The starting design is a 120-residue nanobody that sits against glutaredoxin with all three of its CDR loops in contact. The structures here are computed, and every change in binding is a prediction, not a measurement.

Target sequence: MSYEELFPKLDAFVESNKVVLFMKGDPEAPKCGFSKKVVEALKNEGVESFAHMNILANDTLREGVKKYSDWPTYPQLYVDGEFVGGCDIVLQMAEDGELHELLLEKGVITA

Starting nanobody: QLQLVESGGGLVQPGGSLRLSCEASGFLVRFNIMGWYRQAPGKQRELVAYIFAFGYTDYADSVKGRFTISRDNAKNTVYLQMNSLRPEDTAIYYCAKNIRPGGVEGVSYWGKGTPVTVSS

Computed backbone of the complex, before any changes:
Amino acid sequence: MSYEELFPKLDAFVESNKVVLFMKGDPEAPKCGFSKKVVEALKNEGVESFAHMNILANDTLREGVKKYSDWPTYPQLYVDGEFVGGCDIVLQMAEDGELHELLLEKGVITA
Amino acid sequence: QLQLVESGGGLVQPGGSLRLSCEASGFLVRFNIMGWYRQAPGKQRELVAYIFAFGYTDYADSVKGRFTISRDNAKNTVYLQMNSLRPEDTAIYYCAKNIRPGGVEGVSYWGKGTPVTVSS
Repeated sequence: MSYEELFPKLDAFVESNKVVLFMKGDPEAPKCGFSKKVVEALKNEGVESFAHMNILANDTLREGVKKYSDWPTYPQLYVDGEFVGGCDIVLQMAEDGELHELLLEKGVITA
Repeated sequence: QLQLVESGGGLVQPGGSLRLSCEASGFLVRFNIMGWYRQAPGKQRELVAYIFAFGYTDYADSVKGRFTISRDNAKNTVYLQMNSLRPEDTAIYYCAKNIRPGGVEGVSYWGKGTPVTVSS
């Protein structure tokens, strides 16, 4: 699959799911500590279920999502079709209460 | 309705400074990737600078050290401070809302633009 074929599928995926996490492994069994920390941050905010892609599933996906987001690392969080950040940004937002506010504003969680 | 309104453009001499403003409505700049882009006559629109949620910034190589992107979350406004201006900085400058990094490919909404001319 070429990147020209991949990118429209990624568009559809991030647009059709309120929360998307591109990560190493799965939410039930993360394969790296950074991915694990973002999964935990989402669950701590009350996001019990979200869409994901395990980018270790194939190299085209792993390299393609980096090009798609112009972001070199995993995990990568999208909310309401828009890129939020990787591990450090998401964890800082969680610490500052900004992740909670974003999820409320986008209708992912309720008060 | 989303709206981006740029201001602050004009005519300036080489070595001079300008501060561009972009007032946003319909969304909060603090939760979004915001960018400044520019388009010189006969050229493609190009990224100048990004600002991410929580203040991470990145710049095109051609403007590093001369331009500073910033924001005021209370005013829902993004700024571009342009110092040490050169004739090659002459362009229409656009504020943009990005859905992801990646330059023009990641832009979901464009402002109308504000012209900047750097000339003796």

Numbering runs sequentially along each chain, not by an antibody scheme. The binder's CDR1 lies against target Glu98, Glu101, Leu102 and Glu105, while CDR2 meets Trp71 and Met93. CDR3 pairs with the target's backbone at Phe83 and forms salt bridges with Glu82 and Asp11. Binder Ile33, Phe52 and Pro101 gather around that same Phe83.

## Tyrosine at 30

Problem: What does R30Y do in CDR1?

Solution: Predicted binding stays about the same, so the starting design remains the running best. Arg30 forms salt bridges with target Glu98 and Glu101, whereas tyrosine hydrogen-bonds to Glu101. A neutral polar contact seems an adequate substitute for the charge.

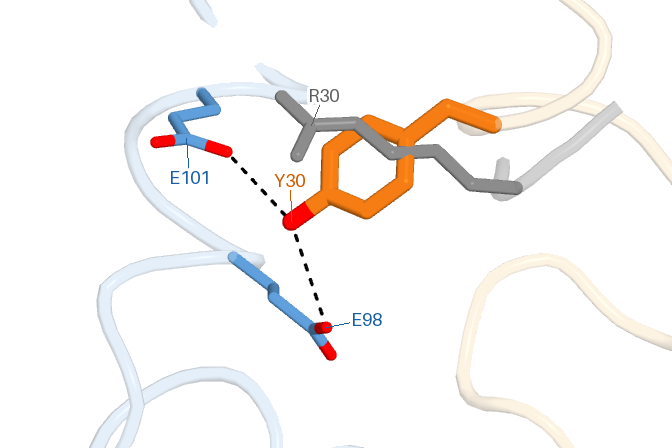
R30Y near target Glu98 and Glu101, with the old side chain gray, the new one orange and target residues blue. Throughout, dashed lines are the polar contacts of just the one model drawn; the text counts only contacts that most of the models share.

## Glycine at 54

Problem: What happens when F54G removes a ring from CDR2?

Solution: This is predicted to strengthen binding greatly, and the candidate becomes the running best. Phe54 rests against target Met93 and Glu98, while glycine only grazes Met93. Elsewhere, binder Phe52 and Tyr56 gain contact with target Ile89, although Arg30 loses its bridge to Glu101. Less bulk, or glycine's freer backbone, may let the loop settle better.

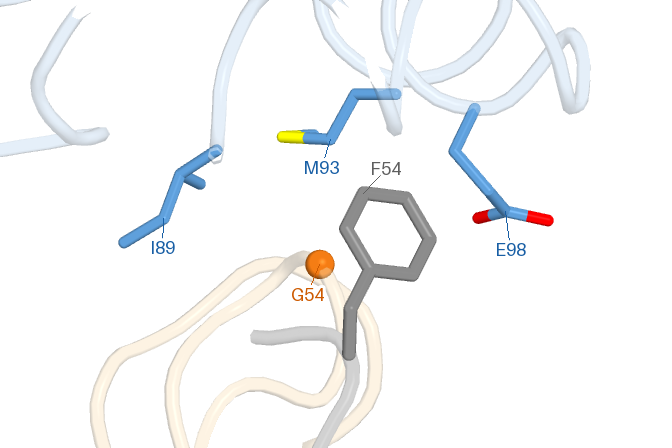
F54G with target Ile89, Met93 and Glu98.

## Valine at 100

Problem: How does CDR3 respond to R100V?

Solution: Binding is predicted to weaken sharply. Arg100 forms a salt bridge with target Asp11, lies against Tyr68 and hydrogen-bonds to that residue's backbone. The valine candidate cannot be placed reliably on the target, so its contacts are unknown, but a short hydrocarbon side chain can supply neither polar interaction.

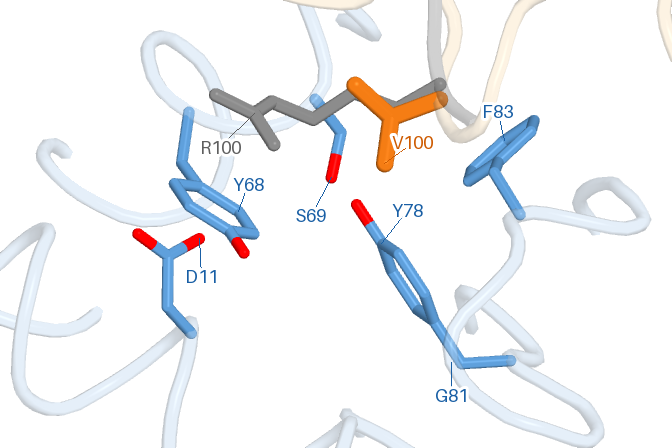
R100V laid onto the earlier design's pose, with target Asp11, Tyr68, Ser69, Tyr78, Gly81 and Phe83.

## Valine at 99

Problem: Does trimming a carbon from CDR3 with I99V matter?

Solution: Predicted binding is essentially unchanged, and isoleucine stays. Both residues lean on target Glu82 and make a main-chain hydrogen bond with Phe83, so the extra carbon appears to add little.

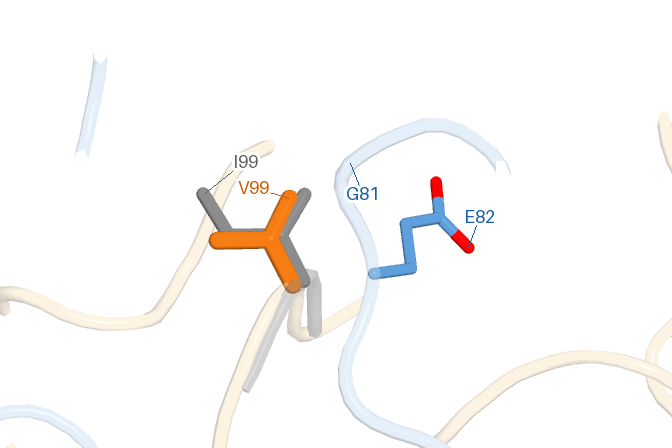
I99V beside target Gly81 and Glu82.

## Leucine at 100

Problem: What comes of putting leucine in CDR3 with R100L?

Solution: The substitution is predicted to weaken binding greatly. Leucine nestles against target Tyr68, Ser69 and Tyr78, but gives up arginine's bridge to Asp11 and its hydrogen bond to the Tyr68 backbone. Taken with valine, this suggests that hydrophobic contact cannot replace those polar links.

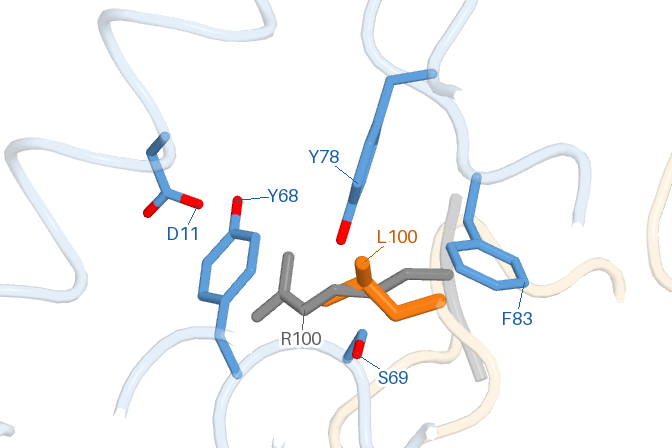
R100L among target Asp11, Tyr68, Ser69, Tyr78 and Phe83.

## Arginine at 99

Problem: How does adding a positive charge to CDR3 with I99R play out?

Solution: Binding is predicted to strengthen, and I99R joins F54G in the running best. The main-chain bond to target Phe83 persists, while the side chain trades contact with Glu82 for a salt bridge to Glu15. Binder Arg100 also gains contact with target Tyr78. Arginine plausibly suits these acidic surroundings, though the gain could also come through its neighbor.

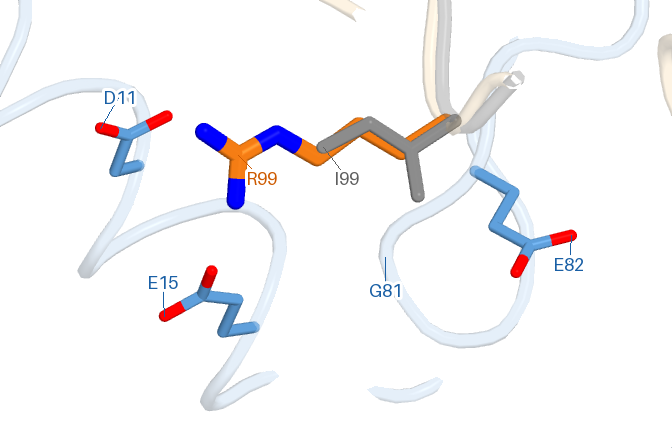
I99R with target Asp11, Glu15, Gly81 and Glu82.

## Tyrosine at 33

Problem: What is the effect of an aromatic ring in CDR1, through I33Y?

Solution: A large weakening of binding is predicted. Ile33 sits against target Phe83, whereas tyrosine only brushes Glu82 and Phe83. A new hydrogen bond from binder Asn32 to target Lys106 does not make up the difference. The ring is probably the wrong shape for the space that isoleucine occupies.

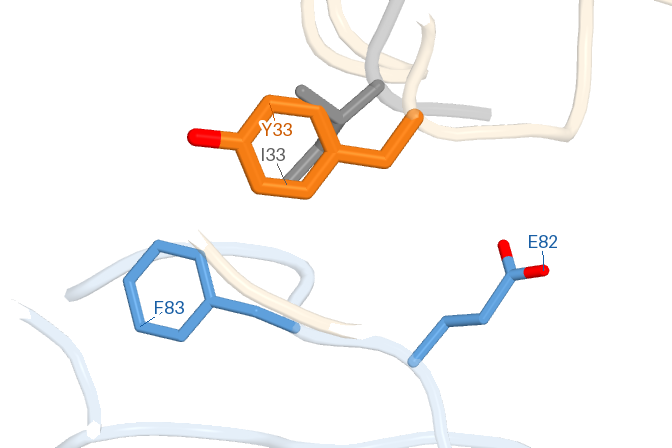
I33Y next to target Glu82 and Phe83.

## Histidine at 28

Problem: Does L28H, a more polar residue in CDR1, change anything?

Solution: The candidate is predicted to bind about as well as the running best, which keeps its leucine. Either side chain merely skims target Glu105, as expected of a position on the rim of the interface.

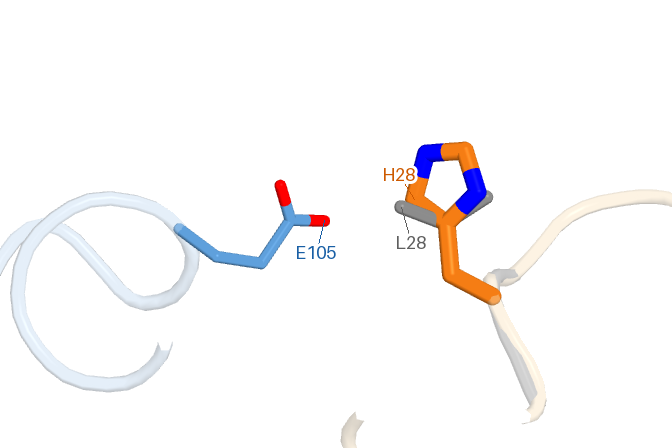
L28H near target Glu105.

## Serine at 56

Problem: Y56S keeps a hydroxyl in CDR2 but drops the ring. What follows?

Solution: This is predicted to weaken binding. Tyr56 lies against target Trp71 and Ile89, and serine reaches only Ile89. The likely cost is the lost aromatic contact with the tryptophan.

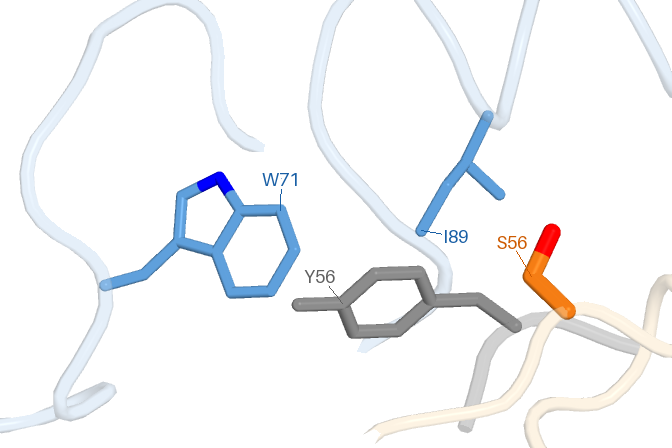
Y56S with target Trp71 and Ile89.

## Leucine at 52

Problem: How does F52L, an aromatic-to-aliphatic swap in CDR2, fare?

Solution: It is predicted to strengthen binding and is carried into the running best. Leucine keeps phenylalanine's contacts with target Trp71 and Phe83 but lets go of Ile89. Over in CDR1, Asn32 and the backbone of Phe31 gain hydrogen bonds to target Lys106. A smaller hydrophobic residue may allow the nanobody to seat itself a little differently.

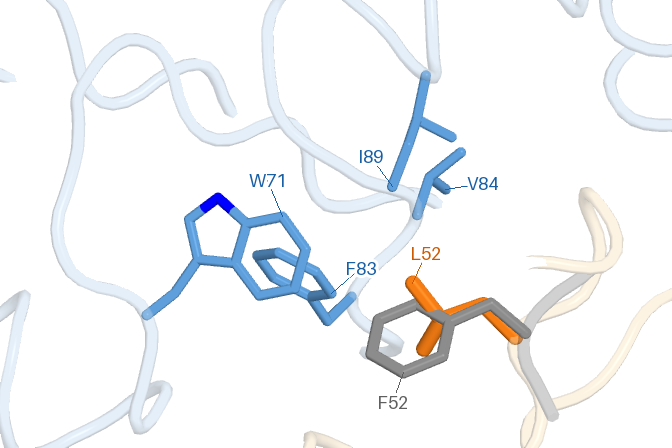
F52L among target Trp71, Phe83, Val84 and Ile89.

## Phenylalanine at 99

Problem: What if R99F exchanges a CDR3 charge for a ring?

Solution: Predicted binding weakens. Both residues make the main-chain bond to target Phe83, and in the current running best Arg99 no longer shows its bridge to Glu15. The visible loss is next door, where binder Arg100 parts from target Asp11. A nonpolar ring may sit poorly near this acidic patch.

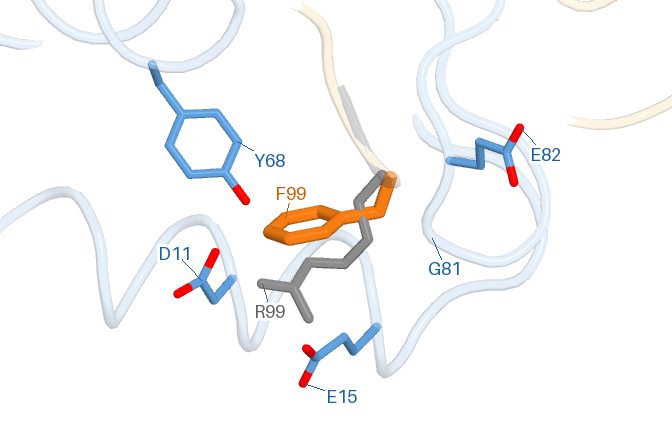
R99F with target Asp11, Glu15, Tyr68, Gly81 and Glu82.

## Glutamine at 101

Problem: What does replacing the CDR3 proline through P101Q do?

Solution: The substitution is expected to weaken binding. Pro101 fits against target Ser69 and Phe83. Glutamine retains the Phe83 contact and hydrogen-bonds to the Ser69 backbone, but binder Arg100 loses touch with target Tyr78. Proline's rigid ring may hold the loop in a shape worth more than the added bond.

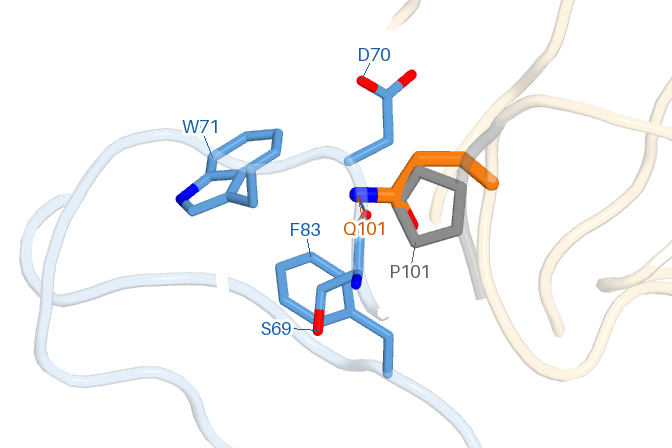
P101Q beside target Ser69, Asp70, Trp71 and Phe83.

## Leucine at 33

Problem: I33L moves a side-chain branch in CDR1. Does it register?

Solution: Modelled binding holds roughly level, and Ile33 is retained. Leucine exchanges isoleucine's contact with target Phe83 for a glancing touch on Glu82 and Phe83. Tyrosine loosens the same contact at a far greater cost, so contacts alone do not explain the difference, and size may matter more.

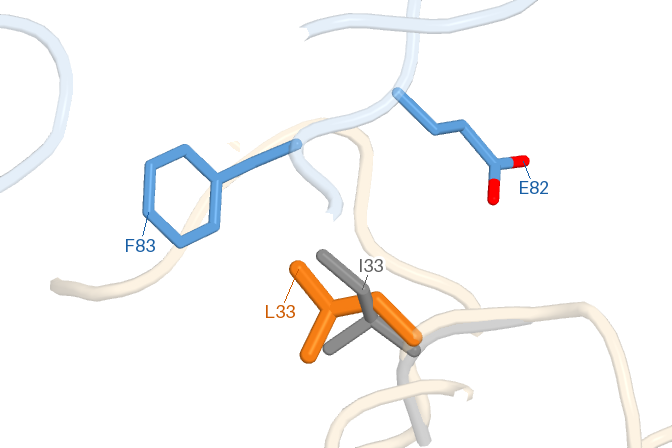
I33L next to target Glu82 and Phe83.

## Histidine at 99

Problem: Where does R99H in CDR3 leave the design?

Solution: Little change in binding is predicted, so arginine stays. The main-chain bond to target Phe83 survives, while binder Phe31 loses its backbone bond to target Lys106 and Arg100 loses its bridge to Asp11. The contacts do not explain why this is tolerated. Since R99F breaks the same bridge, that loss alone is unlikely to account for phenylalanine's result.

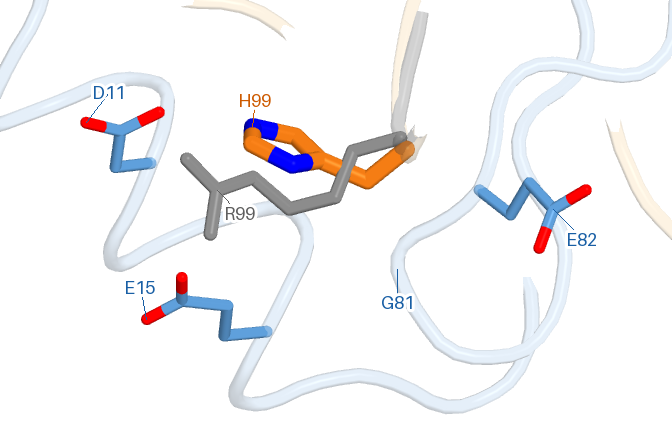
R99H with target Asp11, Glu15, Gly81 and Glu82.

## Alanine at 101

Problem: How does a small side chain, P101A, serve in CDR3?

Solution: Alanine is predicted to weaken binding. Where proline rests on target Ser69 and Phe83, alanine makes a main-chain hydrogen bond with Ser69 and touches Asp70 and Phe83. Binder Arg99 picks up contact with target Glu82, but Arg100 again separates from Tyr78. Both replacements thus point to a role for proline in shaping the loop.

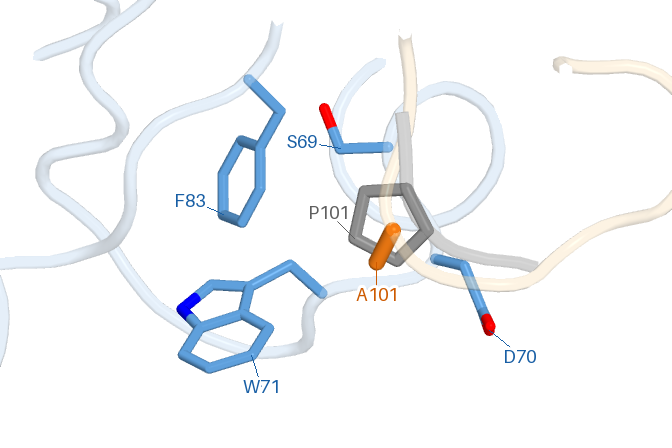
P101A beside target Ser69, Asp70, Trp71 and Phe83.

## Lysine at 30

Problem: What results when R30K swaps one positive residue for another in CDR1?

Solution: Predicted binding is much the same, and the running best stands. Arg30 pairs with target Glu98, whereas lysine pairs with Glu101. This acidic helix appears to accept several polar partners.

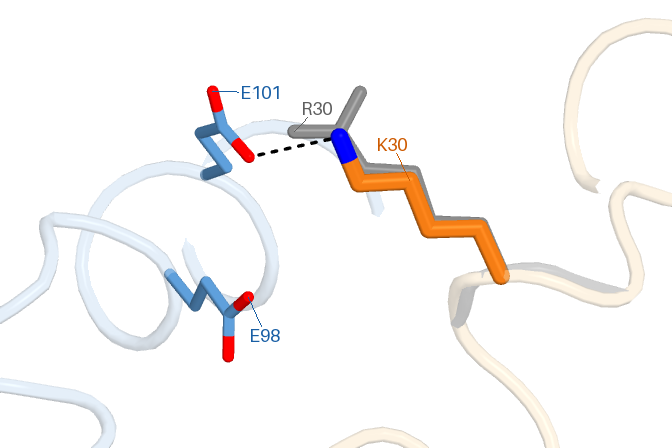
R30K near target Glu98 and Glu101.

## The overall best

The best design carries F52L, F54G and I99R. It has a confidently modelled interface and is predicted to bind far more strongly than the start.

Final nanobody: QLQLVESGGGLVQPGGSLRLSCEASGFLVRFNIMGWYRQAPGKQRELVAYILAGGYTDYADSVKGRFTISRDNAKNTVYLQMNSLRPEDTAIYYCAKNRRPGGVEGVSYWGKGTPVTVSS

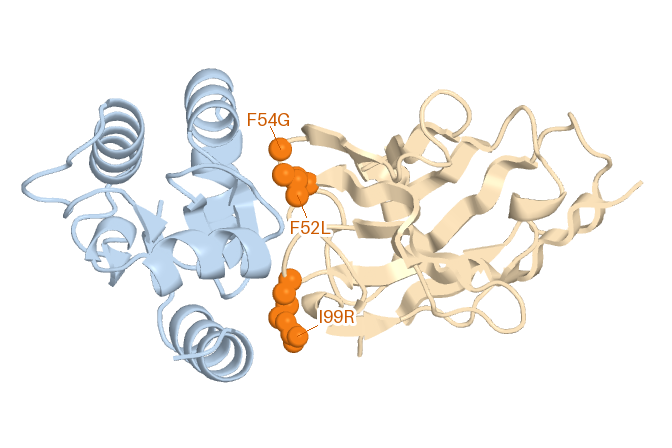
The final complex, with the target pale blue, the binder pale orange and side chains that differ from the start as orange spheres.

## What this target wants

The predictions favor a binder centered on target Phe83, with positive residues facing the nearby acids. In CDR3 they favor Arg100, which reaches target Asp11, Tyr68 and Tyr78, and a rigid Pro101 beside it. Position 99 bonds to the target through its backbone, with arginine or histidine preferred to the hydrophobic residues tried. Binder Lys97 bridges to target Glu82, though no candidate tests it.

In CDR2, the preferred set is glycine at 54, leucine at 52 against target Trp71 and Phe83, and tyrosine at 56 across Trp71 and Ile89. In CDR1, position 33 suits a medium aliphatic side chain, while 28 and 30 tolerate the substitutions tried. Binder Phe31 and Asn32 hydrogen-bond to target Lys106 but are also untested.

The predictions argue against aliphatic replacements for Arg100, tyrosine at 33, phenylalanine at 52, 54 or 99, and removing the ring of either Tyr56 or Pro101.